# Reading a nanobody interface with YqgQ, mutant by mutant

The target is YqgQ from Schleiferilactobacillus, possibly just one domain of it: MPGDIKLRNLYDVQQLLEKFGILVHLGKRLWDIELMTIELEHVYTAGLLDAKIYVKARAVLRRERENELRQQPKNHESSEQQHGR

The starting nanobody, numbered sequentially along the chain like the target, is: QVQLVESGGGLVQAGGSLRLSCAASGRIDSRYVMGWFRQAPGKEREFVAAIRWGGGYTYYADSVKGRFTISRDNAKNTVYLQMNSLKPEDTAVYYCAAHSSLAIRTLPAFYKYWGQGTQVTVSS

A model of the two together, with the target as the first chain:
Amino acid sequence: MPGDIKLRNLYDVQQLLEKFGILVHLGKRLWDIELMTIELEHVYTAGLLDAKIYVKARAVLRRERENELRQQPKNHESSEQQHGR
Amino acid sequence: QVQLVESGGGLVQAGGSLRLSCAASGRIDSRYVMGWFRQAPGKEREFVAAIRWGGGYTYYADSVKGRFTISRDNAKNTVYLQMNSLKPEDTAVYYCAAHSSLAIRTLPAFYKYWGQGTQVTVSS
């Protein structure tokens, strides 16, 4: 039993899912985060994952999703279209 | 609703090559992952390689990386496994499998559809 599971970032959650034979590589970070969220819930509802680990992993995915949405280019698009002040 | 038929197995000397084919009948679309598994006598069925139909992302077991190549032909609804530099340890029945998922799956239990298997024997 892994008593010291590190779940700090997206990579750590990817490694958790790989232990269950699930590899998420869609090629875009936001898409990967969203699919990993679905797959993590599936593993949990199937009874394969401890609740404390699930809650930690889910929190990482929520934070990573929020961070990714803040970095979307559309937040900068209006300044580039320049009203040239 | 998906039927899978493997072909291309046979006897080959170590160091040789074989190409396996897996023809799918029924609807395969961008949400499918297709894979190859193998089973040697007295062993459990093990993952070899998989390809996501949409986008063509591939993943390989460590034991075959650099020697095997999985590919697909959309027009023929067929997946291929090119096996080069074959070793006696590659001797097994090779199975084609399919599952409707965007994530690559490395465990047999995830796959809903299976072919009948094709024997590959690598002589020393």

All structures and binding effects here, however plausible, are computed predictions rather than measurements.

1. The reference, meaning the best design so far, is initially the starting nanobody. Its R52, in CDR2, hydrogen-bonds to the backbone of target H25 and rests against target L26. How should R52Y rank against it? Prediction: Far below. The mutant has no reliable docked arrangement, so its contacts cannot be read. A rigid aromatic ring may be a poor substitute for arginine's long, flexible reach to the backbone.

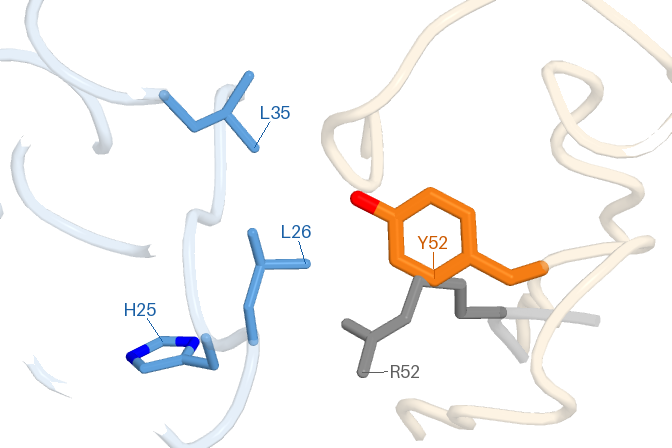
R52Y near target H25, L26 and L35, with the old side chain in gray, the new one in orange and target residues in blue. Throughout, dashed lines are the polar contacts of just the one model drawn; the text goes by what most predictions agree on, which may be fewer bonds.

2. Would R52E, which reverses the charge of the residue contacting target H25 and L26, hurt binding? Prediction: Yes, it is expected to hurt. Glutamate only grazes those residues. It is shorter than arginine and normally cannot donate a hydrogen bond, which probably costs it the hold on the target backbone.

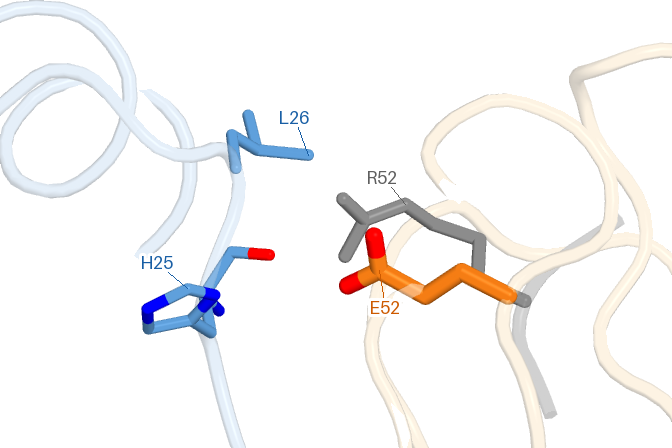
R52E beside target H25 and L26.

3. In CDR3, I104 lies against target L23, and their backbones share a hydrogen bond. Is it true that I104M would impair recognition? Prediction: True, modelled recognition suffers. Methionine keeps both the bond and the packing, so the contacts do not explain the drop. One possibility is that beta-branched isoleucine better supports an extended backbone.

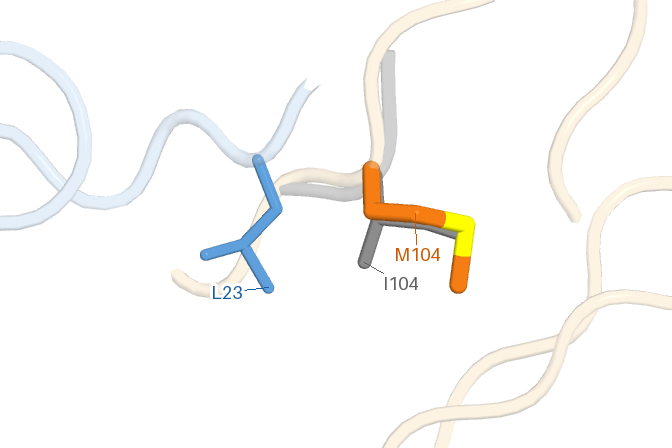
I104M beside target L23.

4. The binder's Y59, in CDR2, also leans on target L23. What does Y59I do to affinity? Prediction: It lowers the computed affinity. Isoleucine still meets L23, so no lost partner accounts for the result. A broad ring may simply cover this leucine better than a small, branched side chain.

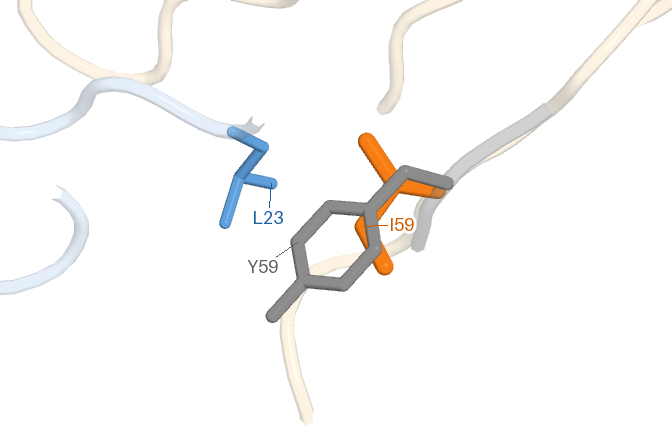
Y59I beside target L23.

5. L102, in CDR3, makes only glancing contact with target L26 and L35. Would L102I give a stronger or weaker binder? Prediction: Weaker, as modelled. Yet isoleucine settles against both target leucines. The contacts offer no reason for the loss, a reminder that extra packing need not make a better design.

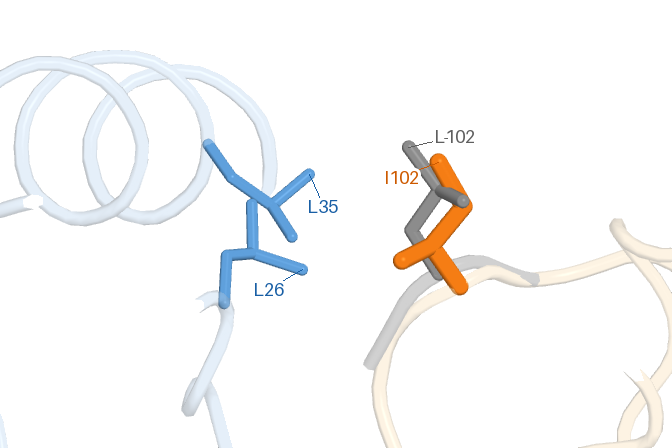
L102I with target L26 and L35.

6. R52A trims the side chain that reaches target H25 and L26 down to a methyl group. Where should this mutant rank? Prediction: Below the reference. Alanine has no lasting contact with the target, although binder L102 now packs against target L35. With small, acidic and aromatic replacements all falling short, arginine's combination of length and hydrogen-bond donation looks important.

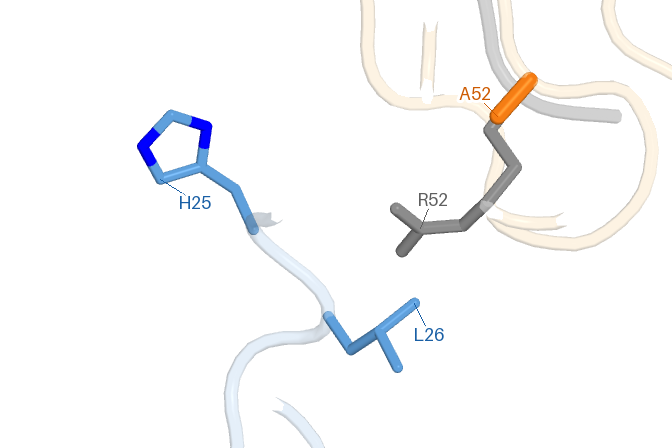
R52A with target H25 and L26.

7. R105, in CDR3, sits against target I22 and forms a salt bridge with target E39. Would R105Y hurt binding? Prediction: No, it should actually help. Tyrosine keeps the I22 contact and both packs against and hydrogen-bonds to E39. Its ring and hydroxyl seem to suit a spot where a hydrophobic residue adjoins an acid, even without a charge pair. R105Y joins the reference.

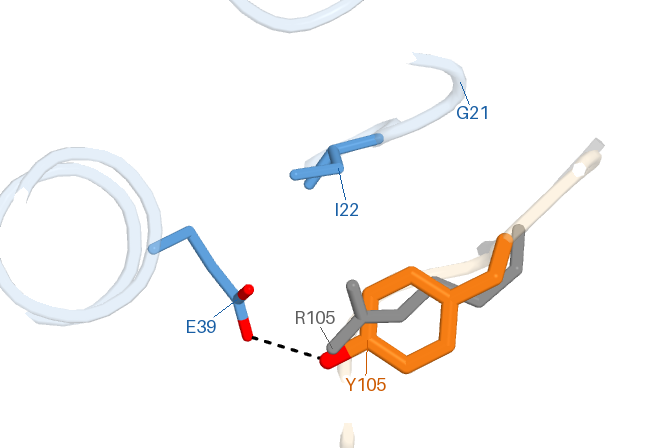
R105Y among target G21, I22 and E39.

8. In this reference, CDR3 residue L107 rests on target G21. Is it true that L107W would impair recognition? Prediction: Not true; recognition is expected to improve. Tryptophan spans target F20 and G21, and binder R52 picks up packing against target L26. A flat ring can lie close over glycine, but the gain could also come from adjustments elsewhere in the interface. L107W is carried forward.

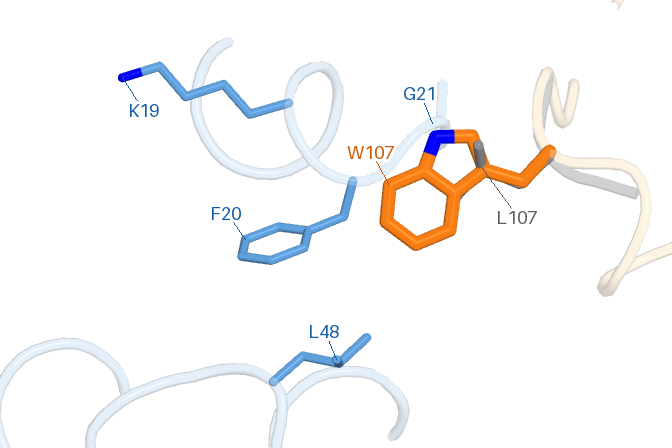
L107W near target K19, F20, G21 and L48.

9. With Y105 and W107 in place, binder R52 still bonds to the backbone of target H25 and contacts L26. What does R52E do to affinity now? Prediction: It sharply lowers the predicted affinity. No trustworthy binding pose emerges. The CDR3 changes evidently do not make the arginine dispensable, and the penalty is larger than in the starting design.

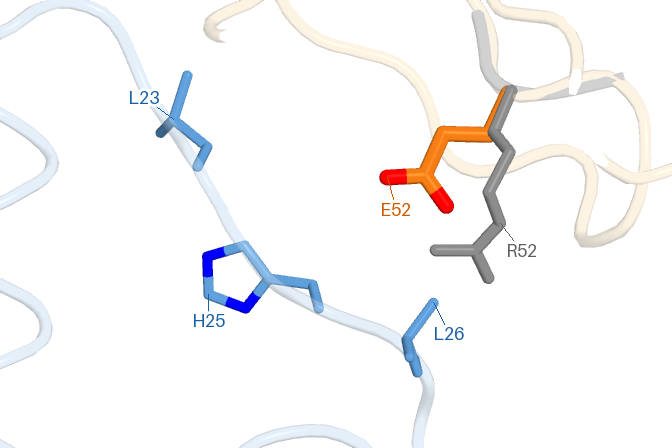
The R52E mutant laid onto the earlier design's pose, with target L23, H25 and L26.

10. G54, in CDR2, has no consistent contact with the target. Would G54I make a stronger or weaker binder? Prediction: Neither; computed binding is comparable. Isoleucine finds no steady partner either, so the added hydrophobic bulk appears to have nothing to work with. The reference keeps its glycine.

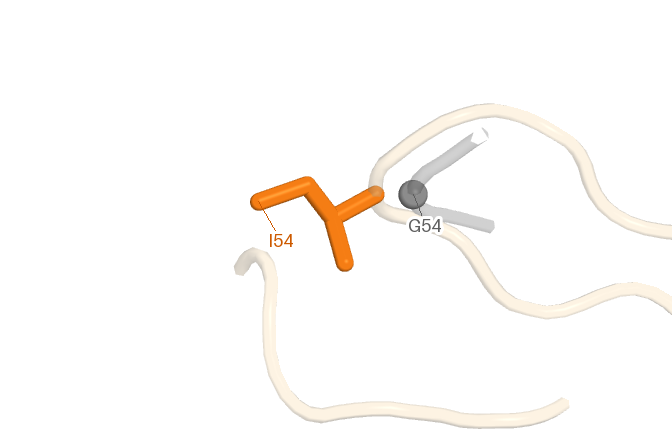
G54I, with no target residue close enough to be drawn.

11. F110, in CDR3, touches target I22. How should F110W rank? Prediction: Above the reference. Tryptophan retains I22, extends to target V43, A46 and L48, and hydrogen-bonds to the backbone of target F20. The larger ring probably fills this hydrophobic patch between helix and loop more fully, while its NH offers a donor that phenylalanine lacks. F110W becomes part of the reference.

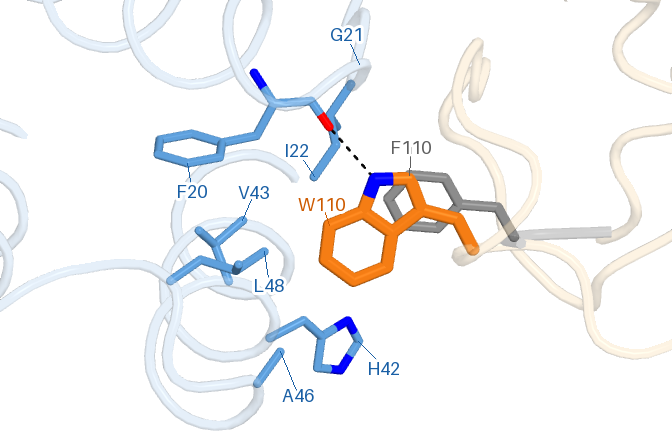
F110W with target F20, G21, I22, H42, V43, A46 and L48.

12. The backbone of T106, in CDR3, hydrogen-bonds to the backbone of target G21. Would T106L hurt binding? Prediction: No, likely no real effect. Leucine preserves the bond and adds packing against target G21 and L23, to no clear benefit. The main chain probably does the useful work here, and T106 stays.

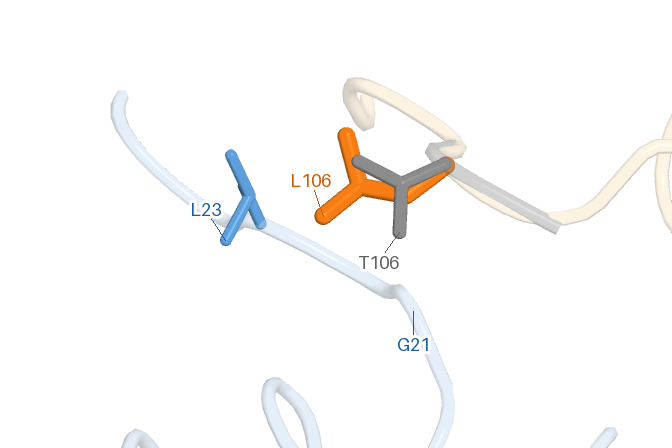
T106L beside target G21 and L23.

13. Binder W110 bonds to the backbone of target F20 and nestles against I22, V43, A46 and L48. Is it true that W110V would impair recognition? Prediction: True, and the predicted loss is large. Valine makes no sustained target contact, and binder S101 and A103 lose their contacts with target E39. New interactions appear, including hydrogen bonds from binder Y57 to target H25 and binder Y59 to target E18, but do not compensate. This suggests the large ring also helps hold CDR3 in position.

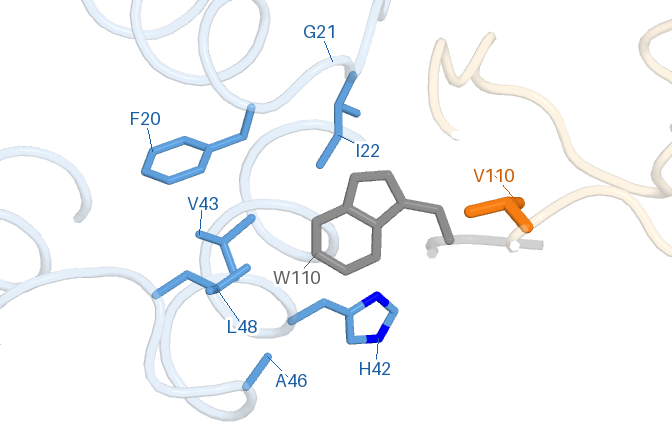
W110V with target F20, G21, I22, H42, V43, A46 and L48.

14. In the current reference, binder L102 lies against target L35. What does L102W do to affinity? Prediction: It leaves the modelled affinity about the same. Tryptophan reaches target L26 as well as L35, so there seems to be room for bulk. As with isoleucine, though, covering both leucines brings no gain, and L102 is retained.

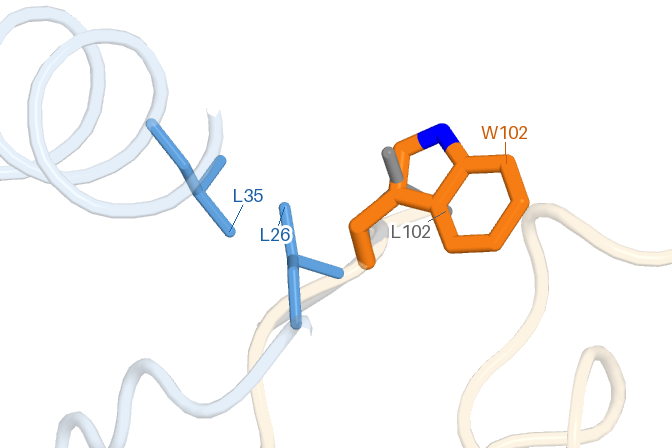
L102W with target L26 and L35.

15. T106I keeps threonine's beta branch but removes its hydroxyl, at the position paired with the backbone of target G21. Would the binder be stronger or weaker? Prediction: Neither; it should bind much as before. Like leucine, isoleucine keeps the backbone bond and adds contact with target G21 and L23. The hydroxyl therefore looks unnecessary and the extra packing unrewarded. The reference is unchanged.

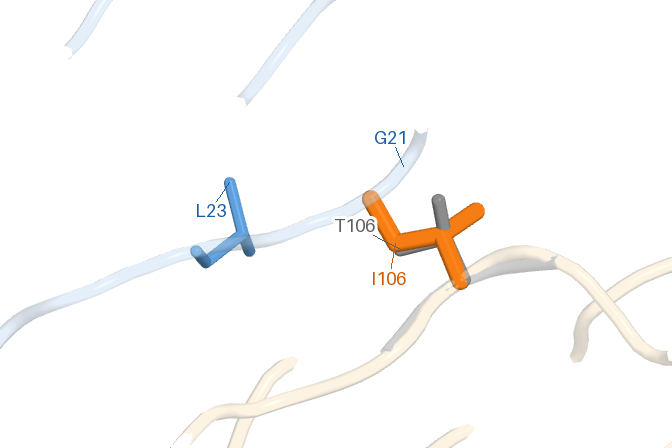
T106I beside target G21 and L23.

16. W107A removes the binder ring that covers target F20 and G21. Where should this mutant rank? Prediction: Level with the reference. Alanine scarcely reaches either residue, while binder T106 gains contact with target L23. Ring packing alone therefore cannot be the whole story of the earlier L107W gain. W110, added since, also engages F20 and might make W107 redundant, but that is untested. W107 stays.

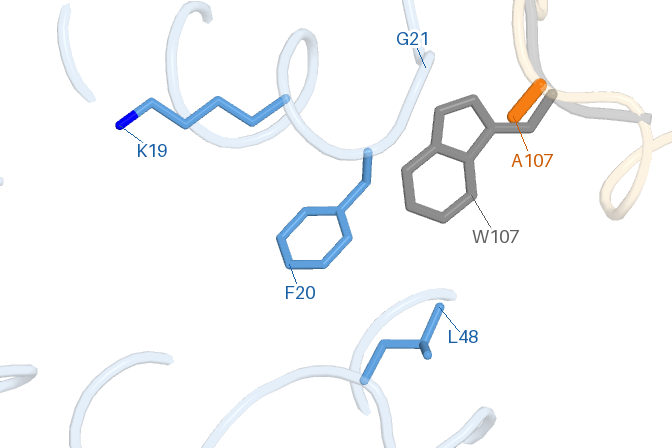
W107A near target K19, F20, G21 and L48.

17. Y57, in CDR2, rests against target H25. Would Y57F hurt binding? Prediction: No, little change is expected. Phenylalanine maintains the H25 contact, suggesting that tyrosine's hydroxyl contributes little here. The reference keeps Y57.

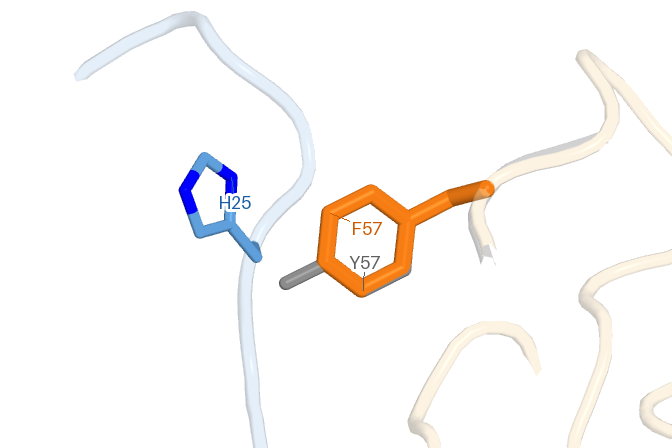
Y57F beside target H25.

The best design overall is R105Y/L107W/F110W. It is predicted to bind far better than the starting nanobody, and its interface is modelled with confidence.

Its sequence is: QVQLVESGGGLVQAGGSLRLSCAASGRIDSRYVMGWFRQAPGKEREFVAAIRWGGGYTYYADSVKGRFTISRDNAKNTVYLQMNSLKPEDTAVYYCAAHSSLAIYTWPAWYKYWGQGTQVTVSS

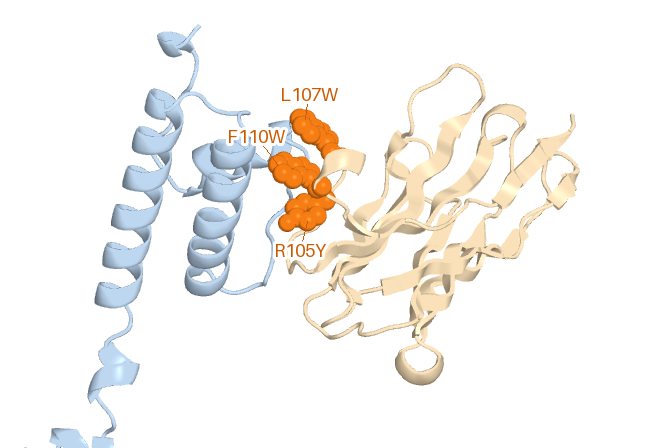
The whole final complex, with the target in pale blue, the binder in pale orange and side chains that differ from the start as orange spheres.

So what does YqgQ want from a binder? The predictions favor one that follows the backbone of the target from F20 to H25. Binder I104 and T106 pair main chain to main chain with target L23 and G21, while the side chains of W110 and R52 bond to the backbone at target F20 and H25.

Those side chains are the most sensitive of the positions tested. Binder position 52 favors arginine, a long hydrogen-bond donor, over tyrosine, glutamate or alanine. Position 110 favors a large aromatic, best of all tryptophan, against target I22, V43, A46 and L48. At 105, tyrosine serves both target I22 and E39 and is preferred to a salt-bridging arginine. Around target L23, the models favor keeping binder I104 and Y59.

Other binder positions are more forgiving. Tryptophan at 107 improves on leucine, though alanine does about as well once W110 is present. Position 57 accepts tyrosine or phenylalanine, and 106 accepts threonine, leucine or isoleucine.

The predictions argue against replacing R52, shrinking W110, or making the seemingly mild I104M, Y59I and L102I mutations. They also give no reason to add hydrophobic bulk at 54, 102 or 106, where larger side chains leave computed binding about where it was.